# Nanobody mutations against ABHD11

The target is sn-1-specific diacylglycerol lipase ABHD11: MLYSKIEGEGKPLLILHGFLGMSDNWKTLANQYVSNGFEVHSIDLRNHGRSFHSEVFNYEIMVDDVLKYCQFKNLKNINLMGHSMGGKVAMLFAVLHPNITDKLIVADIGTKFYPQHHQQILAGLNAVDFSKNPSRSDVEGILSDYISDLGTRQFLLKNLYWETPEHLAFRFNLKVLTANIDEVGKALSDGFVYKKPAFFIRGGHSNYILDADFEGIKNHFPAATFDTIPNAGHWLHAENPALFLEQTLRFLNLVLST

The starting nanobody, numbered sequentially rather than by an antibody scheme: QVQLQESGGGLVQAGGSLRLSCAASGTFNRYYIIGWYRQAPGKQREWVAGITDFGNINYADFVKGRFTISRDNAKNTVFLQMNSLKPEDTAVYYCNRRPIVKSGGPEPWGKGTQVTVSS

Predicted starting complex, target first:
């Protein structure tokens, strides 16, 4: 069973983090969705955060994990939001289980194939030797040699925790995620369609969703709408949380005419 | 590996009908779609219709009401019933199985089955 932090009452809103993320990334925004009348489920996907570790890691099984979570919690009609890898899981869940999905929000990821682009991140993470008892500052220093973007380093460093009182570890299953990184970039196959409302939101400085991608996205999500956070990159929900909240709430509060 | 064989093409007059078959051998993974594509001379291959392992069906807009996709699980065969055929439907028709996610590499295609609709 996936770990989640559940807050508030109202229409369920499930939030799926990106690759190497966790539910903690969404704490501030989750509180704001709660204040707007949602029951928020901030989920840790398999091999991430406080969820179980497994040698099996692919999109199909991650969709099954979310389905089992919904069944266990007796959730029959949800709003679903995902960022990056979590956005791909959310898209796949919506096309496979449209009867329990109401509204879909996808943050800064498209339906296309993404060539491997995590090599420097994984190299930095694998360069950390926890057997030498590095401090948080030591880990940050090692990551800065591989990863120049401060936002990315801050995002990854949130995964450090005291595994014992004496040494740090990463919460995510680095070995399995490294071994299965080719899965993360996979595209949706032709012919899978979700016809209910979907909202794709991108960072204006991000290249994950280009204007040229809109047609391919609409082939899978014909009711898709798009918006941009003009001064944000890939971590748009952290870089401009106020505008992210405003745009996503506007979508979540739409009344379906059927 | 899963092998797919298209059959059932032929020559028909406009307004006529054909039934295409897509016979599969091998083992299917979970979460897949078996779909029909077509390619007319000088044009790009285009989606026609598909049926998922869960029974969900999707048609291209140009097909609306004229074609019906179905599956015979006992024979491991997917059918495309094409009614009210038009000359514009003249193409080679291909079937293909796709998992829900795919890599960026090239996908194999069979030889297809020719459909020719005369006016």
């Amino acid at each position: 069973m996936l770990y989640s932090k559940i807050e508030g009452e109202g229409k369920p809103l499930l939030i799926l983090h990106g690759f190497l993320g966790m539910s903690d990334n969404w704490k501030t925004l989750a509180n704001q969705y709660v204040s707007n009348g949602f029951e928020v489920h901030s989920i840790d996907l398999r091999n991430h955060g406080r969820s179980f570790h497994s040698e099996v890691f692919n999109y199909e099984i991650m969709v099954d994990d979310v389905l089992k979570y919904c069944q266990f919690k007796n959730l029959k009609n949800i709003n679903l939001m995902g960022h990056s890898m979590g956005g791909k899981v959310a898209m796949l869940f919506a096309v496979l289980h449209p009867n329990i999905t109401d509204k879909l929000i996808v943050a800064d990821i498209g339906t296309k194939f993404y060539p491997q682009h995590h090599q420097q991140i994984l190299a930095g993470l694998n360069a950390v030797d926890f057997s030498k008892n590095p401090s948080r500052s030591d880990v940050e220093g090692i990551l800065s040699d591989y990863i120049s973007d401060l936002g990315t380093r801050q995002f990854l460093l949130k995964n450090l925790y005291w595994e014992t009182p004496e040494h740090l570890a990463f919460r995510f299953n680095l070995k399995v995620l490294t071994a299965n990184i080719d899965e993360v970039g996979k595209a949706l196959s032709d012919g899978f369609v979700y016809k209910k409302p979907a909202f794709f939101i991108r960072g204006g400085h991000s290249n994950y969703i280009l204007d040229a991608d809109f047609e391919g996205i609409k082939n899978h999500f014909p009711a898709a709408t798009f918006d941009t956070i003009p001064n944000a990159g890939h971590w748009l929900h952290a870089e401009n949380p106020a505008l992210f909240l405003e745009q996503t709430l506007r979508f979540l509060n739409l009344v379906l005419s059927t | 590996q899963v092998q797919l064989q298209e059959s059932g093409g032929g020559l028909v007059q406009a307004g006529g009908s054909l039934r295409l078959s897509c016979a599969a051998s091998g083992t299917f993974n979970r979460y897949y779609i078996i779909g029909w594509y077509r390619q007319a001379p000088g044009k790009q291959r285009e989606w026609v219709a598909g049926i998922t392992d869960f029974g969900n069906i999707n048609y291209a807009d140009f097909v609306k009401g004229r074609f019906t996709i179905s599956r015979d699980n006992a024979k491991n065969t997917v059918f495309l019933q094409m009614n009210s055929l038009k000359p514009e439907d003249t193409a080679v028709y291909y079937c293909n199985r796709r998992p829900i996610v795919k890599s960026g590499g090239p996908e194999p295609w069979g030889k297809g089955t020719q459909v020719t609709v005369s006016s």

All structures and binding effects here are computed estimates, untested by experiment.

## 1. G104N

Does G104N disrupt the binder's association with the target?

Prediction: No, association is essentially unaffected. In CDR3, G104 only grazes target F113, while asparagine rests against it. The added contact brings no evident benefit, so the starting sequence remains the working design.

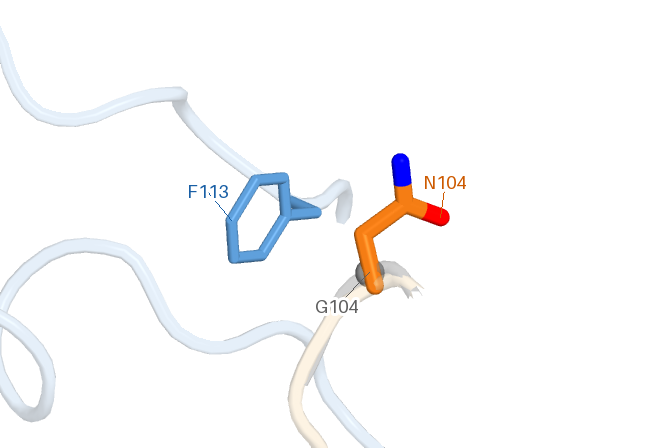
G104N beside target F113, with the old side chain gray, the new one orange and target residues blue. In every panel, a dashed line is a polar contact in that particular model; a bond that most other predictions lack is treated as absent in the text.

## 2. N56I+I100Y

Is N56I+I100Y harmful or helpful to the complex?

Prediction: Helpful, and this mutant becomes the working design. In CDR2, N56 skims target V95, and isoleucine skims L96 too. In CDR3, Y100 keeps isoleucine's contacts with target E60, L92, L96 and F192 and its backbone hydrogen bonds to S189. Binder R98 gains a salt bridge to target D190, though a few packing contacts lapse elsewhere. Both new side chains plausibly suit this largely hydrophobic patch, but neither can be credited alone.

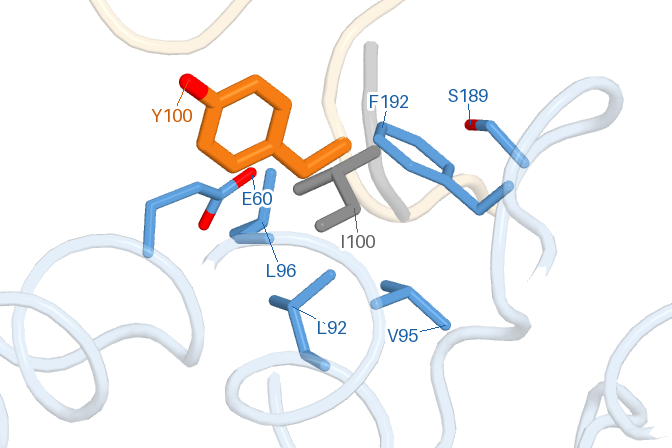
I100Y with target E60, L92, V95, L96, S189 and F192.

## 3. R98M

What does R98M do to binding?

Prediction: Nothing notable; binding holds steady and the working design stands. Uncharged methionine gives up this CDR3 position's salt bridge to target D190 and only brushes S189 and D190, suggesting that the bridge is dispensable.

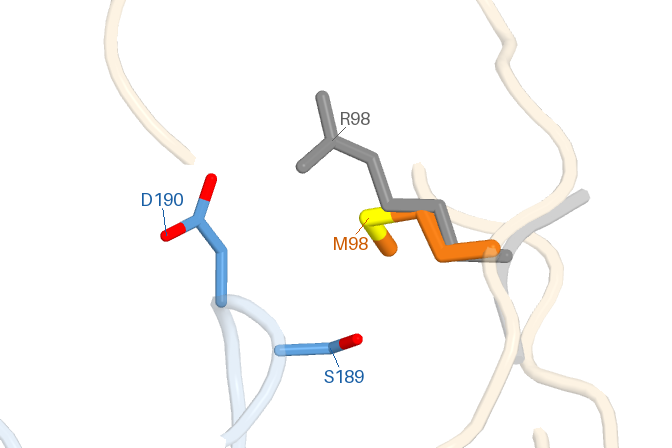
R98M near target S189 and D190.

## 4. R98N+P99Y

True or false: R98N+P99Y would outperform the working design in binding the target.

Prediction: True, and both CDR3 mutations are carried forward. N98 trades the salt bridge for a glancing contact with target S189, while Y99 keeps proline's backbone hydrogen bond to S189. The backbones of binder Y100 and V101 now hydrogen-bond to target E60, and binder I56 settles against target L96. Removing proline's constraint may let the loop seat better, although neither mutation is tested alone.

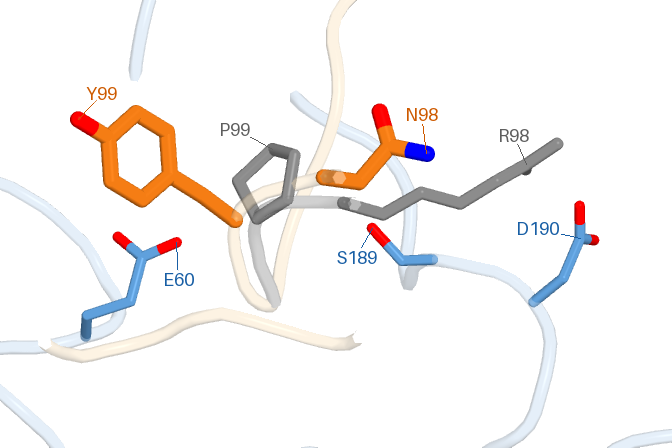
P99Y and R98N with target E60, S189 and D190.

## 5. N98D+V101Y

What happens to binding when the binder carries N98D+V101Y?

Prediction: Binding probably deteriorates sharply, and the mutant is dropped. In the working design's CDR3, N98 grazes target S189 and V101 nestles against Y59, K186 and A187. The mutant has no reliable modeled pose, so the explanation is conjecture: aspartate may repel target D190, or tyrosine may overfill valine's niche.

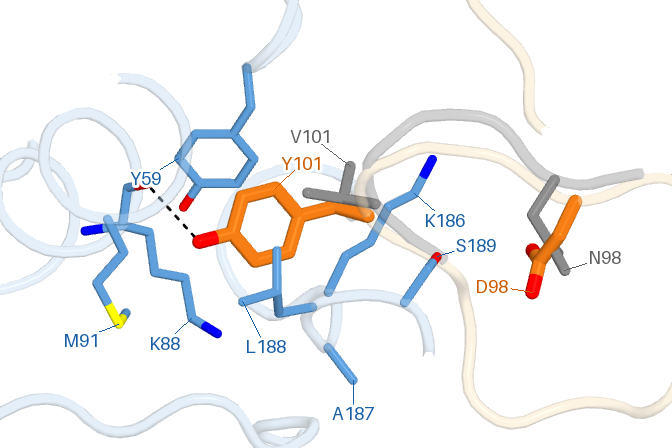
V101Y and N98D with target Y59, K186, A187, L188 and S189.

## 6. R30Y

Does R30Y confer improved recognition of the target?

Prediction: No, recognition worsens, so R30 stays. This CDR1 arginine, salt-bridged to target D64 in the starting design, now only brushes it, and tyrosine makes no lasting contact. A positive charge near D64 may help even without close pairing.

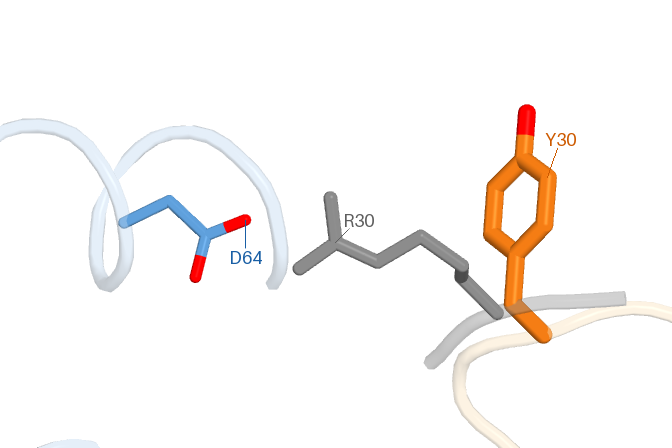
R30Y near target D64.

## 7. R30V+S103D

Does R30V+S103D disrupt association with the target?

Prediction: Yes, severely, and neither mutation is kept. Valine loses the light touch of CDR1 on target D64. In CDR3, D103 skims target F113 and K186 just as serine does. Such small contact changes hardly explain the drop, though making the binder more negative may be unfavorable at a site with several acidic residues.

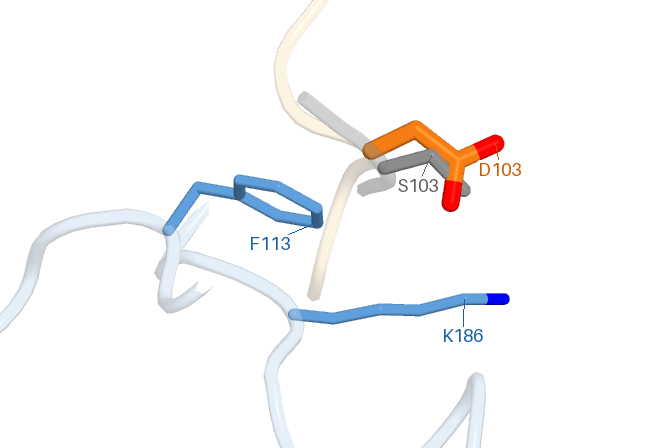
S103D near target F113 and K186.

## 8. Y31L+F54Y

Is Y31L+F54Y harmful or helpful to the complex?

Prediction: Very harmful; the working design is retained. Its Y31, in CDR1, lies against target E60 and hydrogen-bonds to D64, while F54, in CDR2, leans on target L96. Leucine cannot make that side-chain hydrogen bond, and tyrosine adds a hydroxyl to accommodate at 54. Either could matter, as the mutant's placement is too uncertain to interpret.

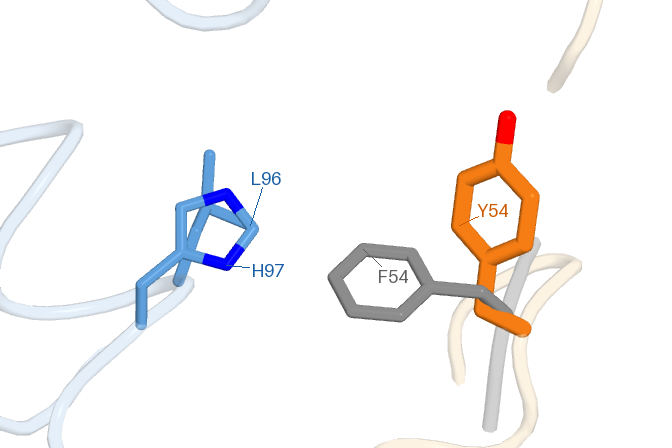
F54Y laid onto the earlier design's pose, with target L96 and H97.

## 9. N98H+Y100L

What does N98H+Y100L do to binding?

Prediction: It weakens binding greatly, and the mutant is set aside. In CDR3, H98 sits more closely against target S189 than asparagine does. L100 retains tyrosine's packing partners, but the backbone hydrogen bonds from binder 100 and 101 to target E60 disappear. Framework residues Y37 and W47 also stop packing against target D190. Either mutation may have unsettled the fit.

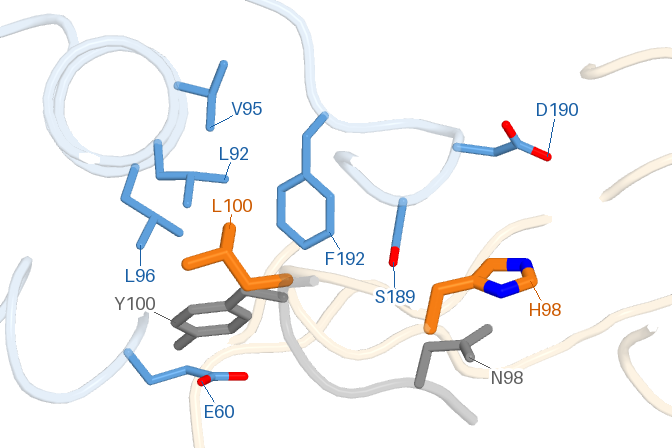
Y100L and N98H with target E60, L92, L96, S189, D190 and F192.

## 10. T52W+S103W

True or false: T52W+S103W would outperform the working design.

Prediction: False, it would bind far less well and is discarded. T52 in CDR2 rests on target F192, and S103 in CDR3 just reaches target F113 and K186. With tryptophans there, no dependable pose emerges. Crowding by one or both large rings is a plausible cause.

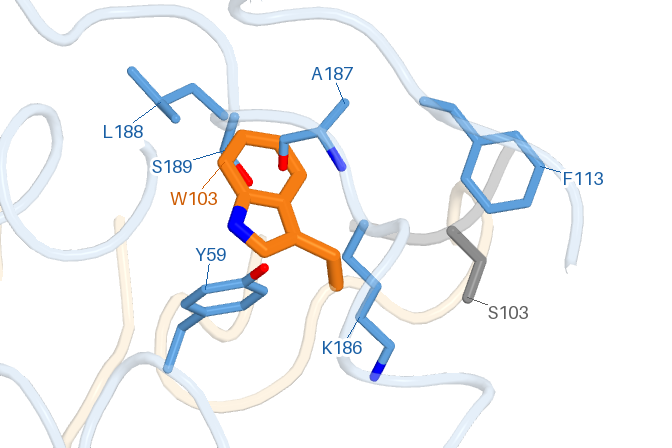
S103W laid onto the earlier design's pose, with target Y59, F113, K186 and A187.

## 11. R30K+Y31W

What happens to binding with R30K+Y31W?

Prediction: Binding probably stays level, leaving the working design unchanged. In CDR1, lysine keeps the positive charge but loses arginine's faint contact with target D64. W31 exchanges tyrosine's hydrogen bond to D64 for broader packing across target E60, I61 and D64, which may compensate.

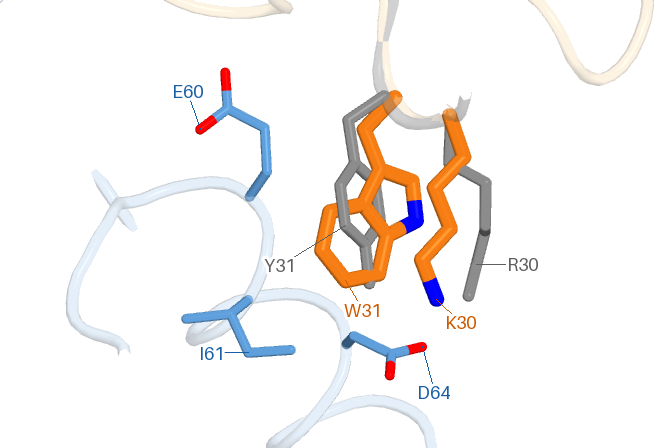
Y31W and R30K with target E60, I61 and D64.

## 12. T52I+S103E

Does T52I+S103E improve recognition of the target?

Prediction: No, recognition worsens drastically, and neither mutation is adopted. Without a trustworthy pose, the fate of T52's packing on target F192 and S103's light contacts with target F113 and K186 is unknown. Every mutant that replaces S103 fares very poorly, but each carries another mutation, so serine's importance is unproven.

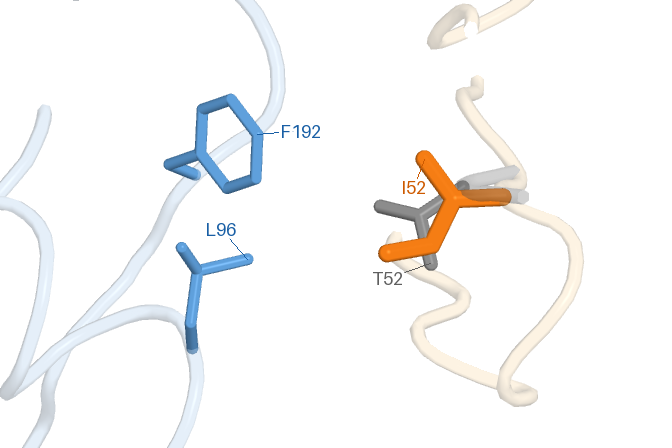
T52I laid onto the earlier design's pose, with target L96 and F192.

## 13. V101I+G104T

Does V101I+G104T disrupt association with the target?

Prediction: Yes, association is weakened, so the working design stays. In CDR3, I101 keeps valine's contacts and adds target K88, L92 and L188, while T104 presses on target F113, which glycine only grazes. Binder Y31, however, loses its hydrogen bond to target D64. The extra bulk may shift the binder rather than improve its fit.

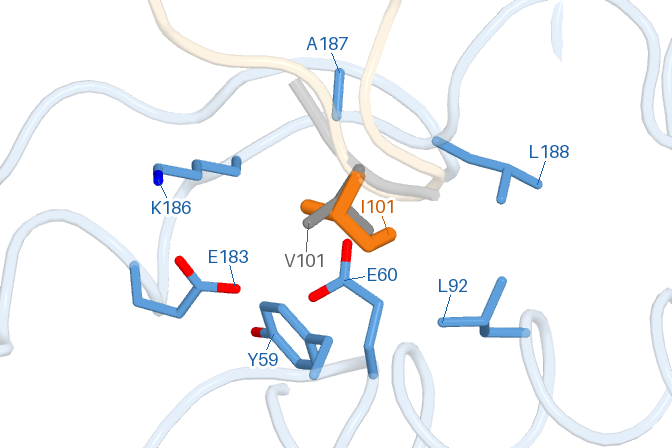
V101I with target Y59, E60, L92, K186, A187 and L188.

## 14. Y100E

Is Y100E harmful or helpful to the complex?

Prediction: Strongly harmful, so Y100 is kept. The binder adopts a different pose, in which E100 has no stable target contact. Tyrosine's packing and backbone hydrogen bonds at this CDR3 position are lost. A carboxylate is probably ill suited to lying among target L92, L96 and F192, next to the like-charged E60.

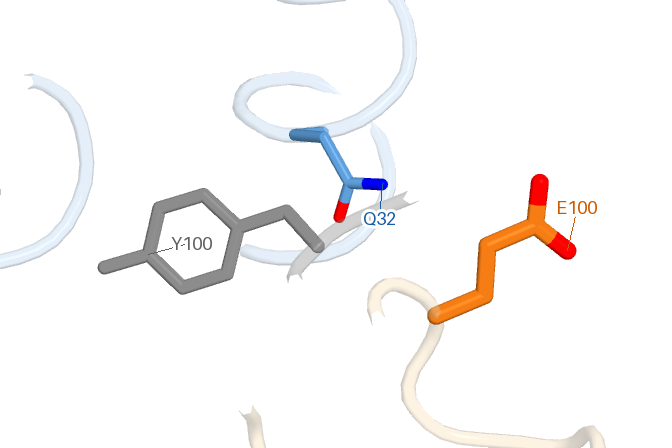
Y100E with the old binder laid onto the new pose, showing target Q32.

## 15. F54N

What does F54N do to binding?

Prediction: It strengthens binding, and this mutant becomes the working design. Where phenylalanine packs against target L96, asparagine hydrogen-bonds to that residue's backbone. Its CDR2 neighbors T52 and I56 gain packing on target L96 and P98, respectively, and target L92 now meets binder V101 instead of Y100. The smaller, polar side chain seems to let CDR2 settle closer.

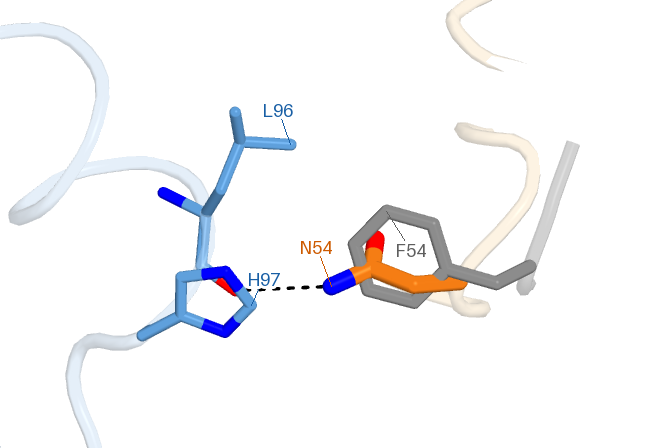
F54N beside target L96 and H97.

## 16. N98T

True or false: N98T would outperform the working design.

Prediction: False, it would underperform, so N98 remains. Both side chains merely brush target S189, though binder I33 loses its contact with target G191. Branched threonine might alter the shape of CDR3, but the contacts offer little explanation.

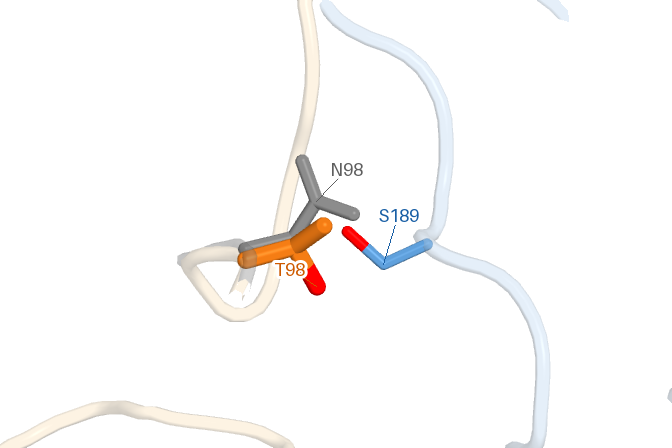
N98T near target S189.

## 17. N58T+V101H

What happens to binding with N58T+V101H?

Prediction: Binding probably deteriorates greatly, and the mutant is rejected. In the working design, N58 in CDR2 hydrogen-bonds to the backbone of target G191 and rests on V193, while V101 in CDR3 fits against target Y59, L92, K186 and A187. The mutant docks differently, with T58 hydrogen-bonded to target Q120 and H101 against target F155 and W235. Threonine may be too short to reach G191, or histidine too large for valine's niche.

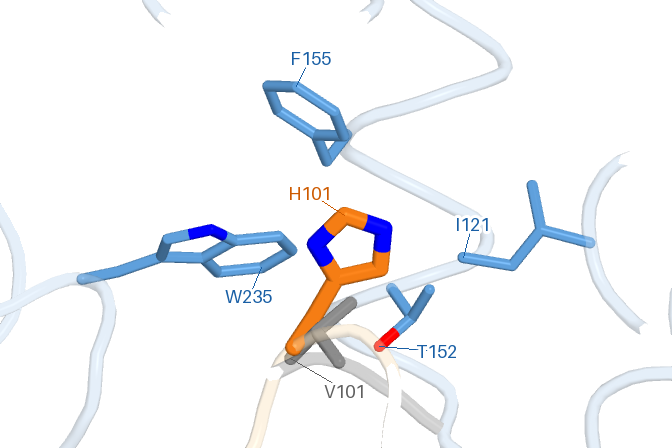
V101H with the old binder laid onto the new pose, showing target I121, T152, F155 and W235.

## What does this target want from a binder?

The best design carries F54N+N56I+R98N+P99Y+I100Y. It has a confidently modeled interface and is predicted to bind far better than the start.

Its sequence is: QVQLQESGGGLVQAGGSLRLSCAASGTFNRYYIIGWYRQAPGKQREWVAGITDNGIINYADFVKGRFTISRDNAKNTVFLQMNSLKPEDTAVYYCNRNYYVKSGGPEPWGKGTQVTVSS

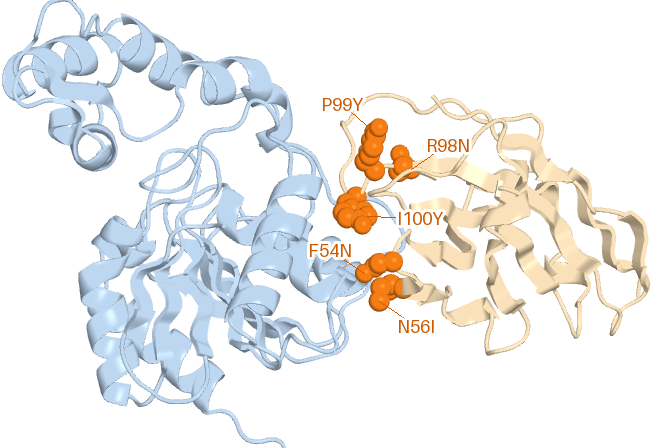
The final complex, with the target pale blue, the binder pale orange and side chains that differ from the start as orange spheres.

The predictions favor a CDR3 whose backbone, from 99 to 102, hydrogen-bonds to target E60, A187 and S189. They favor a hydrophobic residue at 100, here tyrosine, against target L96 and F192, compact valine at 101, and N98 paired with Y99. In the final model, binder K102 supplies a salt bridge to target D190.

In CDR1, they favor a positive charge at 30 and an aromatic ring at 31, facing target E60, I61 and D64. In CDR2, they favor asparagine at 54 for the backbone of target L96, with T52 and I56 packing nearby and N58 reaching the backbone of target G191. Binder I33, Y37 and W47 cover target D190 to F192 but are never varied.

The single mutations to avoid, by prediction, are Y100E above all, then R30Y and N98T. Larger residues at 52, 101 and 103, and acidic ones at 98 and 103, also look risky, although that evidence comes only from paired mutations.